The target was a TetR family transcriptional regulator from Gemella.

Target sequence: MAPKFKFTKEEVLTVTIDFIRENGIEALTARELAKKLESSTKVIFSLFSNMKNLEDEAKFVAENIFSEKVNLALKDDSPFKRLGVEYILFSKNEPKLFQWLFMKKGIEVGSFKDFLPMRDYEYRSVIESIDEEYKISIENAKKFYEHLFIYSHGIATLTVTGIYNFTSTEIIEYMAEIAKSLIVQYLKEID

Starting binder sequence: DLEDMSADELFTALIEAILNGDSRDEIEELFEALSEKSGGDDDTILAKFFAAFSDDLEEIVRRRR

Co-folded model of the target and the binder:
Amino acid sequence: MAPKFKFTKEEVLTVTIDFIRENGIEALTARELAKKLESSTKVIFSLFSNMKNLEDEAKFVAENIFSEKVNLALKDDSPFKRLGVEYILFSKNEPKLFQWLFMKKGIEVGSFKDFLPMRDYEYRSVIESIDEEYKISIENAKKFYEHLFIYSHGIATLTVTGIYNFTSTEIIEYMAEIAKSLIVQYLKEID
Amino acid sequence: DLEDMSADELFTALIEAILNGDSRDEIEELFEALSEKSGGDDDTILAKFFAAFSDDLEEIVRRRR
């Protein structure tokens, strides 16, 4: 019997995101999603051409969840460090989405600036804010961004895999130490 | 007498402790006191810390010259 309950794309995508939050992307199948909807796979495929299409649209929704954190960071007095904190917090609060968006095998970017879902002008704004605050040059601001992102990604990856549970104090100390060390080095090169 | 300090005073003390390179034990004590006054909202404290810390990082470097 065909299910009598109708769904919109948005409703299916919301349930899909919740399923991924609970179980991870690798557990997602048409059957498991239909089970969570209390419906059939026919309902899913009436809205999405295939599971790849559904996953792509769901990934866009998940990226938008993180993009709200990017938007908040861009309004901050120190956009990059707020962005790094939001990245680490996302790993703690959304471990399954973090793994899907930022650790999935097969992700490839052409440039470091493209790893986070930022438009080119947003990326430039972050880099410029680093140089405006610390007066280290645009070249060193890019290096600063790359180093701190790699470091934040390391903290986040250890967190989501369960290898180490960082305290807030440890996050503060580790991030502040690497930031100070890099800035000292860059200012030493200029002086 | 951390119990007598306001959340704002504790936050300022936490920034200063990091800037001065105080021990992890002192930093942890300040953070725990701030967390208690903030209802345990550690994620918000962390985000606010790095926003405020970033404003003062160049001053840290000047102190070392």

All structures here were computed models of binder and target, and all outcomes were predictions drawn from them, not measurements.

Trial 1 made the edit E58W in the binder's third helix, and the variant's affinity was estimated to be lower than that of the reference, the best design so far and at this point the starting sequence. Neither design could be placed reliably on the target, so no contact explained the drop. The starting design was kept.

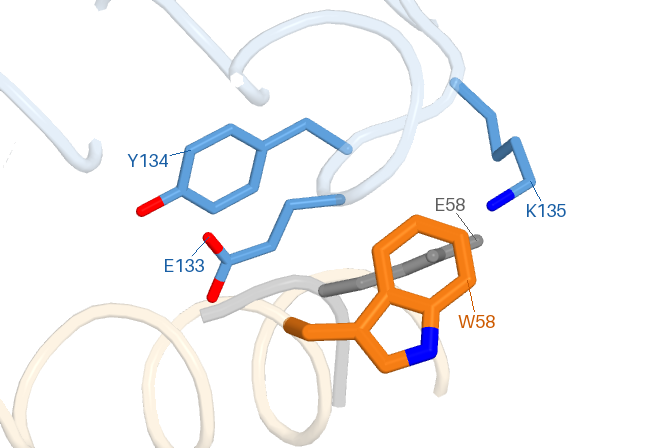
E58W near the target's E133, Y134 and K135, with the old side chain in gray, the new one in orange and target residues in blue. In every panel, a dashed line is a polar contact in that particular model; the text follows the consensus of the predictions, so the two can differ.

Trial 2 tested I27R in the second helix, and the computed verdict was detrimental. A branched hydrocarbon side chain had become a long, positively charged one, but the binder still had no settled position on the target. The edit was dropped.

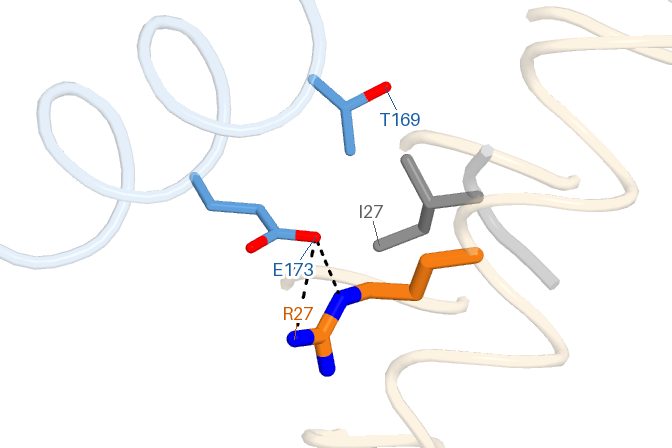
I27R with the target's T169 and E173.

Trial 3 introduced D55H in the third helix, and the predicted grip was looser than before. Replacing a carboxylate with an imidazole ring removed a negative charge without yielding a trustworthy complex, so the cause remained unknown. D55 stayed.

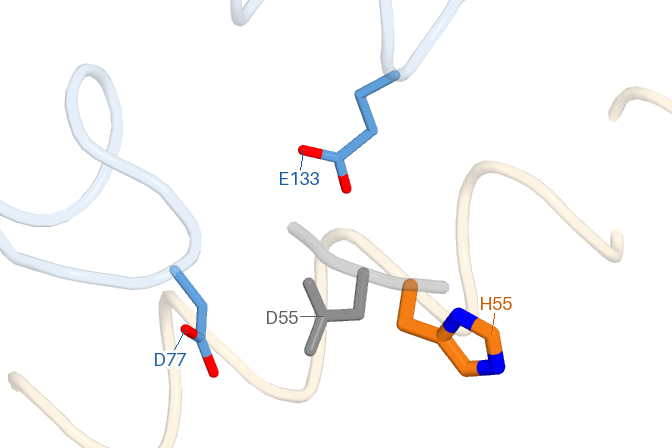
D55H with the target's D77 and E133.

Trial 4 made D43N, early in the third helix, and estimated affinity fell below that of the reference. The amide kept aspartate's size while shedding its charge. The binding geometry was again unresolved, and the edit was set aside.

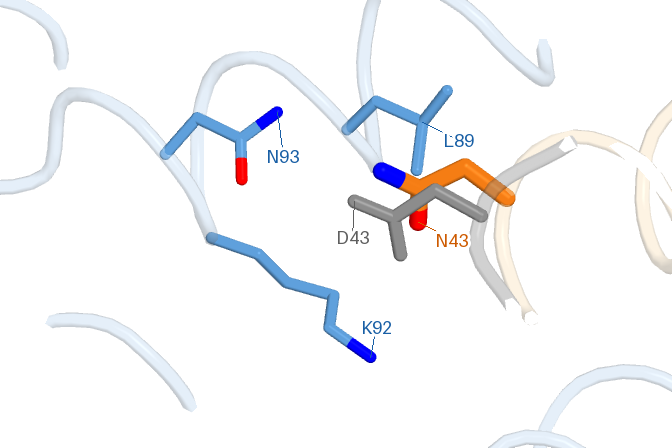
D43N with the target's L89, K92 and N93.

Trial 5 combined F31H/S54A, which the prediction judged detrimental. The second helix received a more polar ring and the third lost a hydroxyl. With no dependable model of the interface, neither edit could be singled out, and neither was kept.

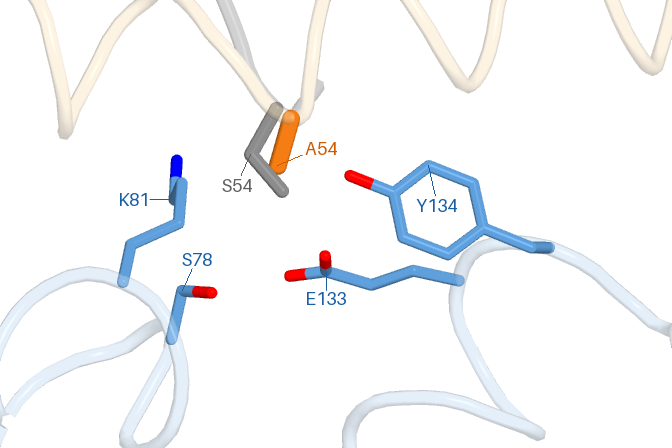
S54A with the target's S78, K81, E133 and Y134.

Trial 6 paired F31Y/E58F, and the modelled hold on the target was looser. The ring at binder position 31 gained a hydroxyl, while position 58 went from acidic to aromatic. The placement was still too uncertain to interpret, and the starting design remained the reference.

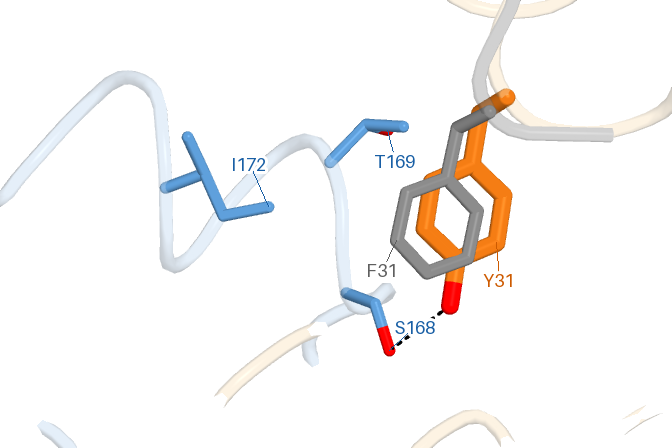
F31Y with the target's S168, T169 and I172.

Trial 7 tested A47R/E58F, both in the third helix, and affinity was estimated to be higher than that of the reference. A well-defined complex appeared for the first time. R47 formed a salt bridge with the target's E86 and lay against V85 and L89, although it also came near the like-charged R82. F58 settled among the target's Y134, A179, K180 and I183, a largely nonpolar patch that plausibly suited a phenyl ring better than a carboxylate. E58F had not produced such a complex alongside F31Y, but neither of the present edits was tested alone, so the gain belonged to the pair. This variant became the reference.

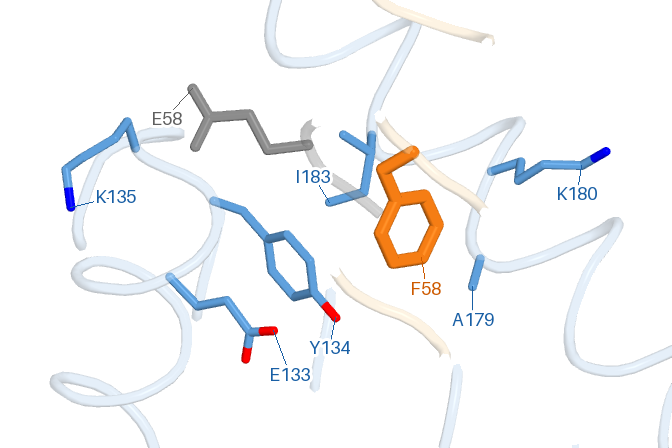
E58F with the target's E133, Y134, K135, A179, K180 and I183.

Trial 8 made R47Q/F53I, and the computed verdict was strongly detrimental. The binder lost its defined placement. Glutamine could not reproduce R47's salt bridge to the target's E86, and isoleucine lacked the broad ring with which F53 had covered the target's K81, M175 and A176. Either loss could have been responsible, and both edits were discarded.

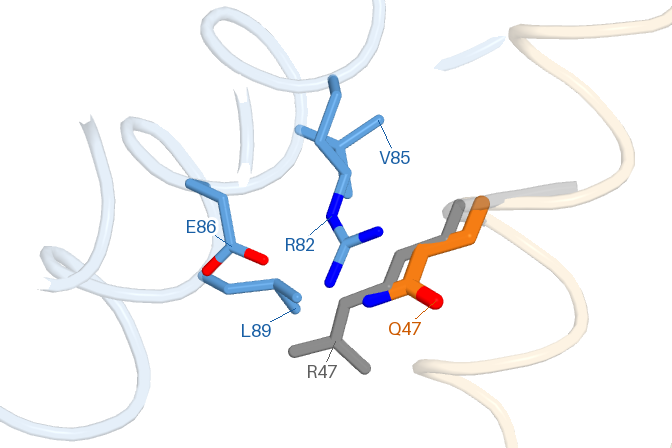
R47Q with the target's R82, V85, E86 and L89.

Trial 9 introduced L46V/F50L in the third helix, and the predicted grip was looser than before. In the reference, L46 touched the target's S168 and I172, while F50 sat among G84, V85, I88, I171 and M175. The variant could not be positioned with confidence. Both replacements were hydrophobic but smaller, which suggested that this surface needed filling as well as nonpolar character. The reference stood.

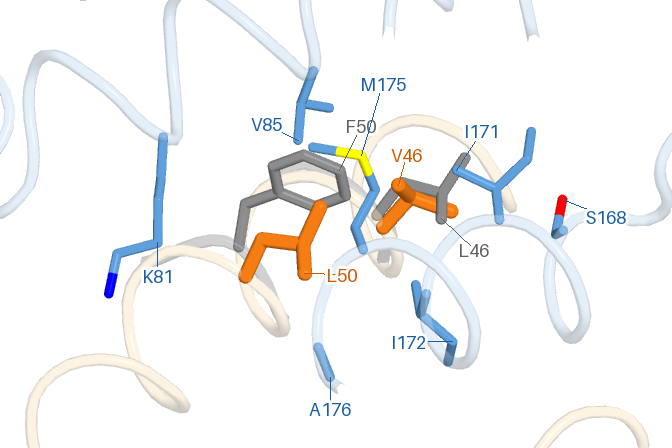
F50L and L46V with the target's K81, V85, S168, I171, I172, M175 and A176.

Trial 10 combined F31T/F50I, and estimated affinity was far below that of the reference. F31 had rested against the target's S168 and I172, close to the hydrophobic patch occupied by F50. With both rings replaced by smaller, beta-branched side chains, the modelled complex became unreliable. Lost packing was a likely cause, though it could not be apportioned between the edits. Neither was retained.

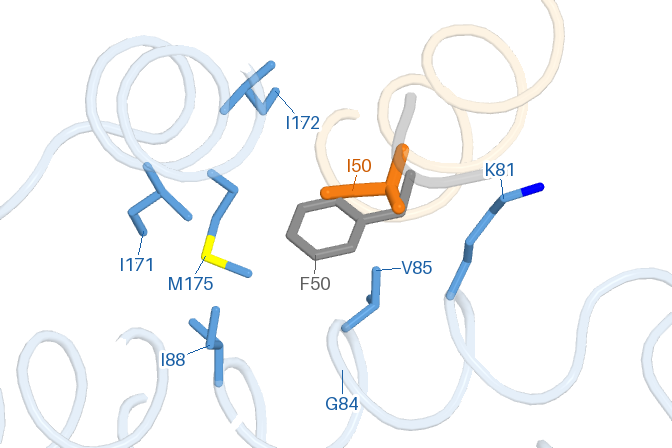
F50I with the target's K81, G84, V85, I88, I171, I172 and M175.

Trial 11 tested I18L/F31N, and the prediction found the pair highly detrimental. I18, in the first helix, and F31 had both touched the target's I172, and the variant had no clear binding mode. Leucine changed the branching at one position, while asparagine put a small polar amide in place of a ring at the other. Either might have disturbed the cover over I172, and both were dropped.

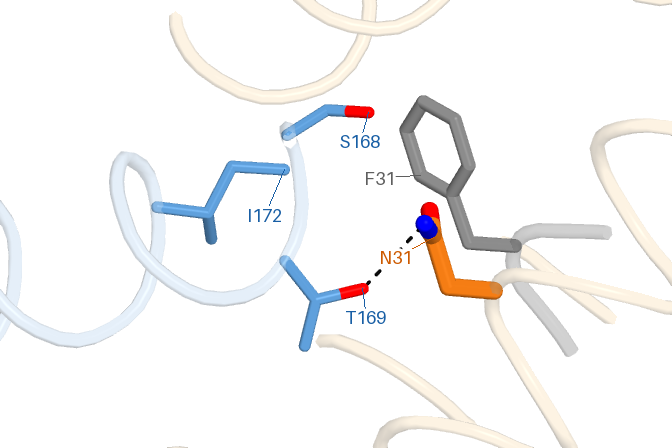
F31N with the target's S168, T169 and I172.

Trial 12 made the single edit R24S in the second helix, and the modelled grip was tighter than before. R24 had formed salt bridges with the target's E170 and E173, whereas S24 made a hydrogen bond to E173. That exchange did not itself explain a gain. Possibly the short side chain let the helix sit more comfortably, or cost less to immobilize than a flexible arginine. R24S joined the reference.

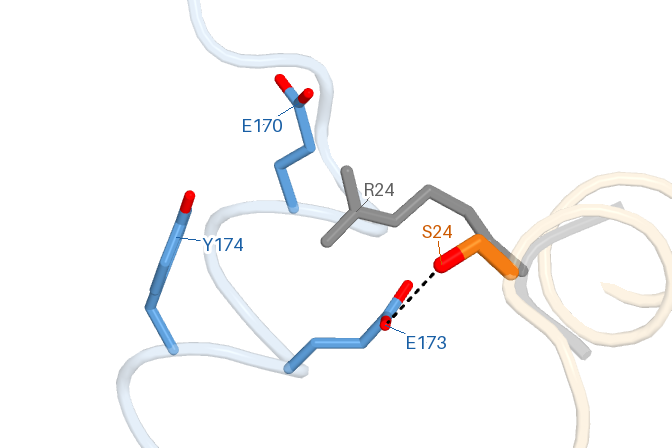
R24S with the target's E170, E173 and Y174.

Trial 13 tried L57V/V61L, late in the third helix, and affinity was estimated to be close to that of the reference. L57 had leaned on the target's K180, but V57 made no consistent contact. V61 had rested on the target's V184, while L61 only grazed K180 and V184. The binder's R65 also lost its contact with the target's L187. These losses had little apparent cost, suggesting some tolerance at this end of the helix. The reference was unchanged.

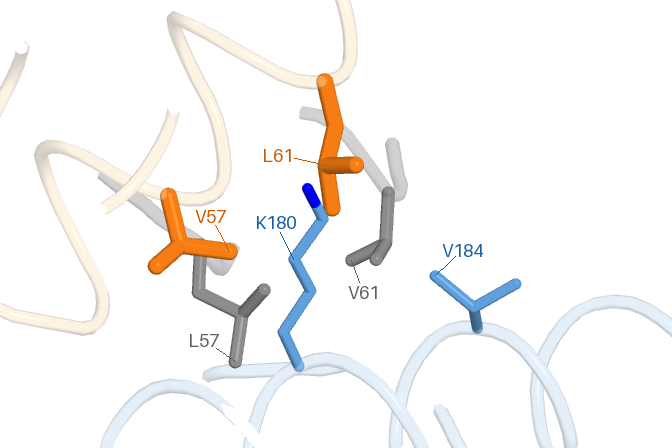
V61L and L57V with the target's K180 and V184, the old binder laid onto the new pose.

Trial 14 paired I18L/E28L, and the computed verdict was severely detrimental. In the reference, I18 touched the target's I172 and E28, in the second helix, hydrogen-bonded to the target's T169. A leucine side chain could not make that bond, and the variant's placement became uncertain. Both variants containing I18L had now fared very poorly, but each carried another edit, so its role was unproven. The pair was rejected.

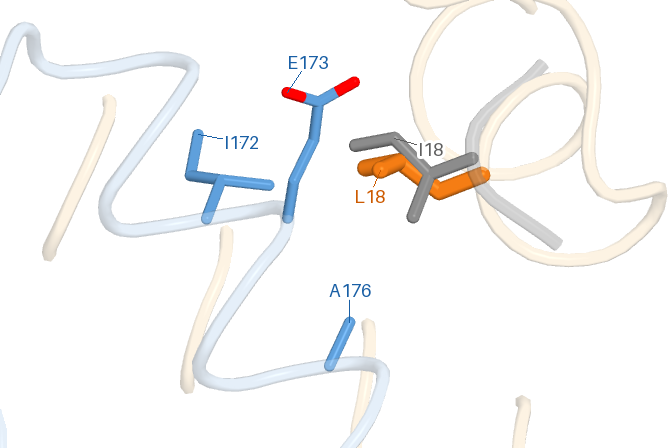
I18L with the target's I172, E173 and A176.

Trial 15 introduced L46P/S54A, and the predicted hold was much looser. L46 had contacted the target's S168 and I172, and S54 had both touched and hydrogen-bonded to the target's Y134. No credible complex remained. Proline lacks a backbone amide hydrogen and may have distorted the third helix, while alanine removed the serine hydroxyl. Neither edit was carried forward.

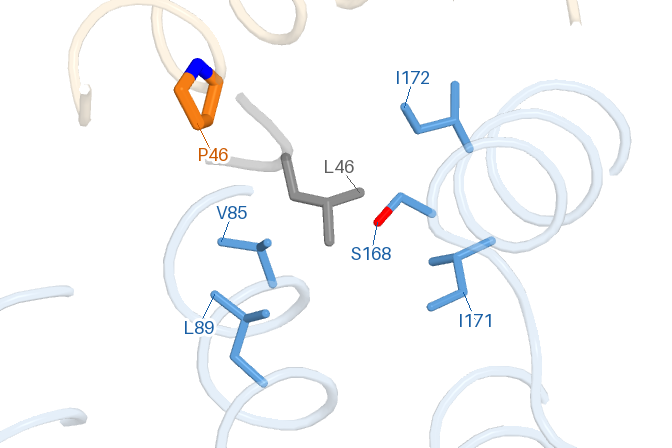
L46P with the target's V85, L89, S168, I171 and I172, the variant laid onto the earlier design's pose.

Trial 16 tested F31L alone, and estimated affinity was far lower than that of the reference. F31 had spread across the target's S168, T169 and I172, and with leucine the binder no longer found a defined position. This isolated the importance of position 31: hydrophobicity was not enough, and the size or flat shape of the ring probably mattered. Histidine, tyrosine, threonine and asparagine had also appeared there only in poorer variants, though always with another edit. F31 stayed.

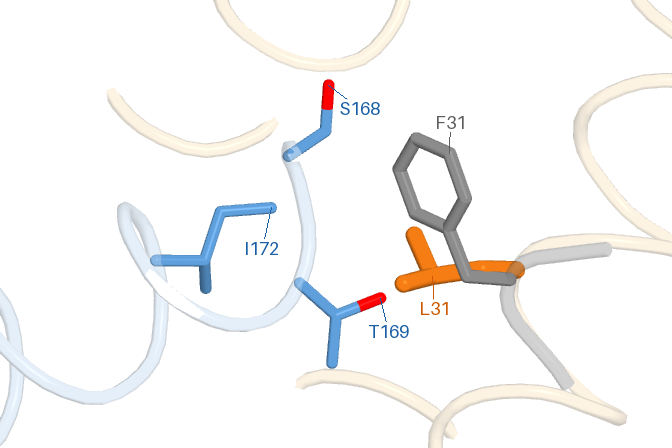
F31L with the target's S168, T169 and I172.

Trial 17 made R47V/S54Q, which the prediction judged detrimental. The complex remained well defined. V47 touched the target's R82 but gave up arginine's salt bridge to E86 and its contacts with V85 and L89. Q54 hydrogen-bonded to the target's S78 and E133 instead of Y134, and lay against K81, E133 and Y134. The binder's F50 exchanged contact with the target's G84 for I172. The new interactions may have failed to offset what arginine supplied, although the edits were not separated. The reference was kept.

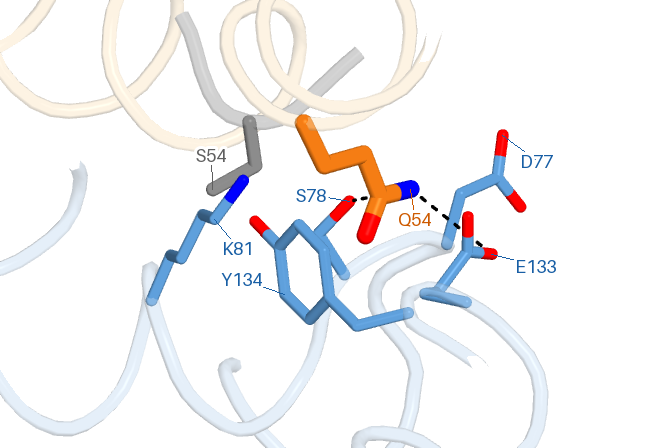
S54Q with the target's D77, S78, K81, E133 and Y134.

Trial 18 combined I18V/I60W, and the modelled grip was far tighter than before. V18, though smaller, preserved the contact with the target's I172. In the third helix, I60 had made no lasting contact, whereas W60 reached the target's K180, whose long aliphatic stem suited a broad indole ring. The backbone of the binder's L19 also gained a hydrogen bond to K180. The binder's R47 now lay against the target's E86 rather than V85, F50 shifted from G84 to I172, and F31 lost touch with T169. These changes suggested a small reseating of the binder, for which neither edit alone could be credited. Both were kept.

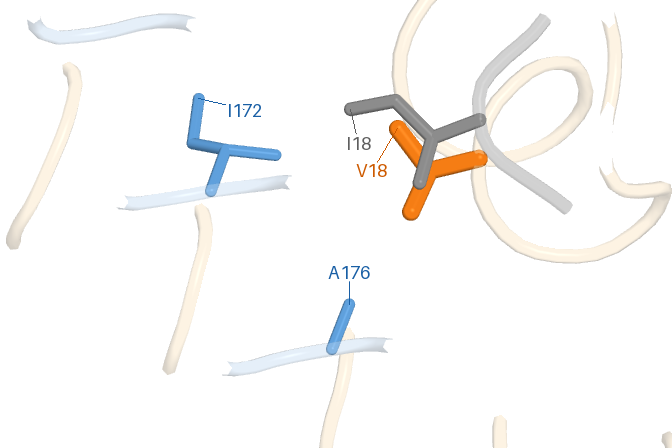
I18V with the target's I172 and A176.

That variant was the best overall. It carried I18V/R24S/A47R/E58F/I60W, had a confidently modelled interface and was predicted to bind far better than the starting design.

Final binder sequence: DLEDMSADELFTALIEAVLNGDSSDEIEELFEALSEKSGGDDDTILRKFFAAFSDDLFEWVRRRR

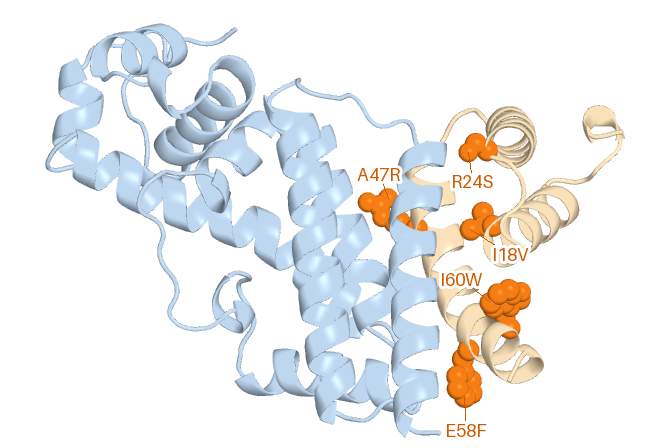
The whole final complex, with the target in pale blue, the binder in pale orange and side chains that differ from the start as orange spheres.

The predictions favored a binder that covered the target's helical surface from S168 to L187 with well-fitted nonpolar side chains. The target's I172 was central, contacted by the binder's V18, F31, L46, F49 and F50. Phenylalanine at position 31 had the clearest support. Paired edits also pointed to leucine at 46 and to phenylalanine at 50, against the target's V85, I171 and M175, and at 53, against A176. Farther along, the favored design placed aromatic rings at 58, against the target's Y134, K135 and L187, and at 60, against K180, with the more tolerant L57 and V61 nearby.

Around this core, the predictions favored serine over arginine at binder position 24, hydrogen-bonded to the target's E173, and arginine at 47, paired with E86. The final model also included a hydrogen bond from the binder's D43 to the target's N93, and salt bridges from D55 to K81 and from R65 to D191, none tested within a defined complex. The changes to avoid, on these predictions, were replacing F31 and, less certainly, shrinking the other core side chains of the third helix, putting proline in it, using leucine at 18, or giving up R47 or the polar side chain at 28.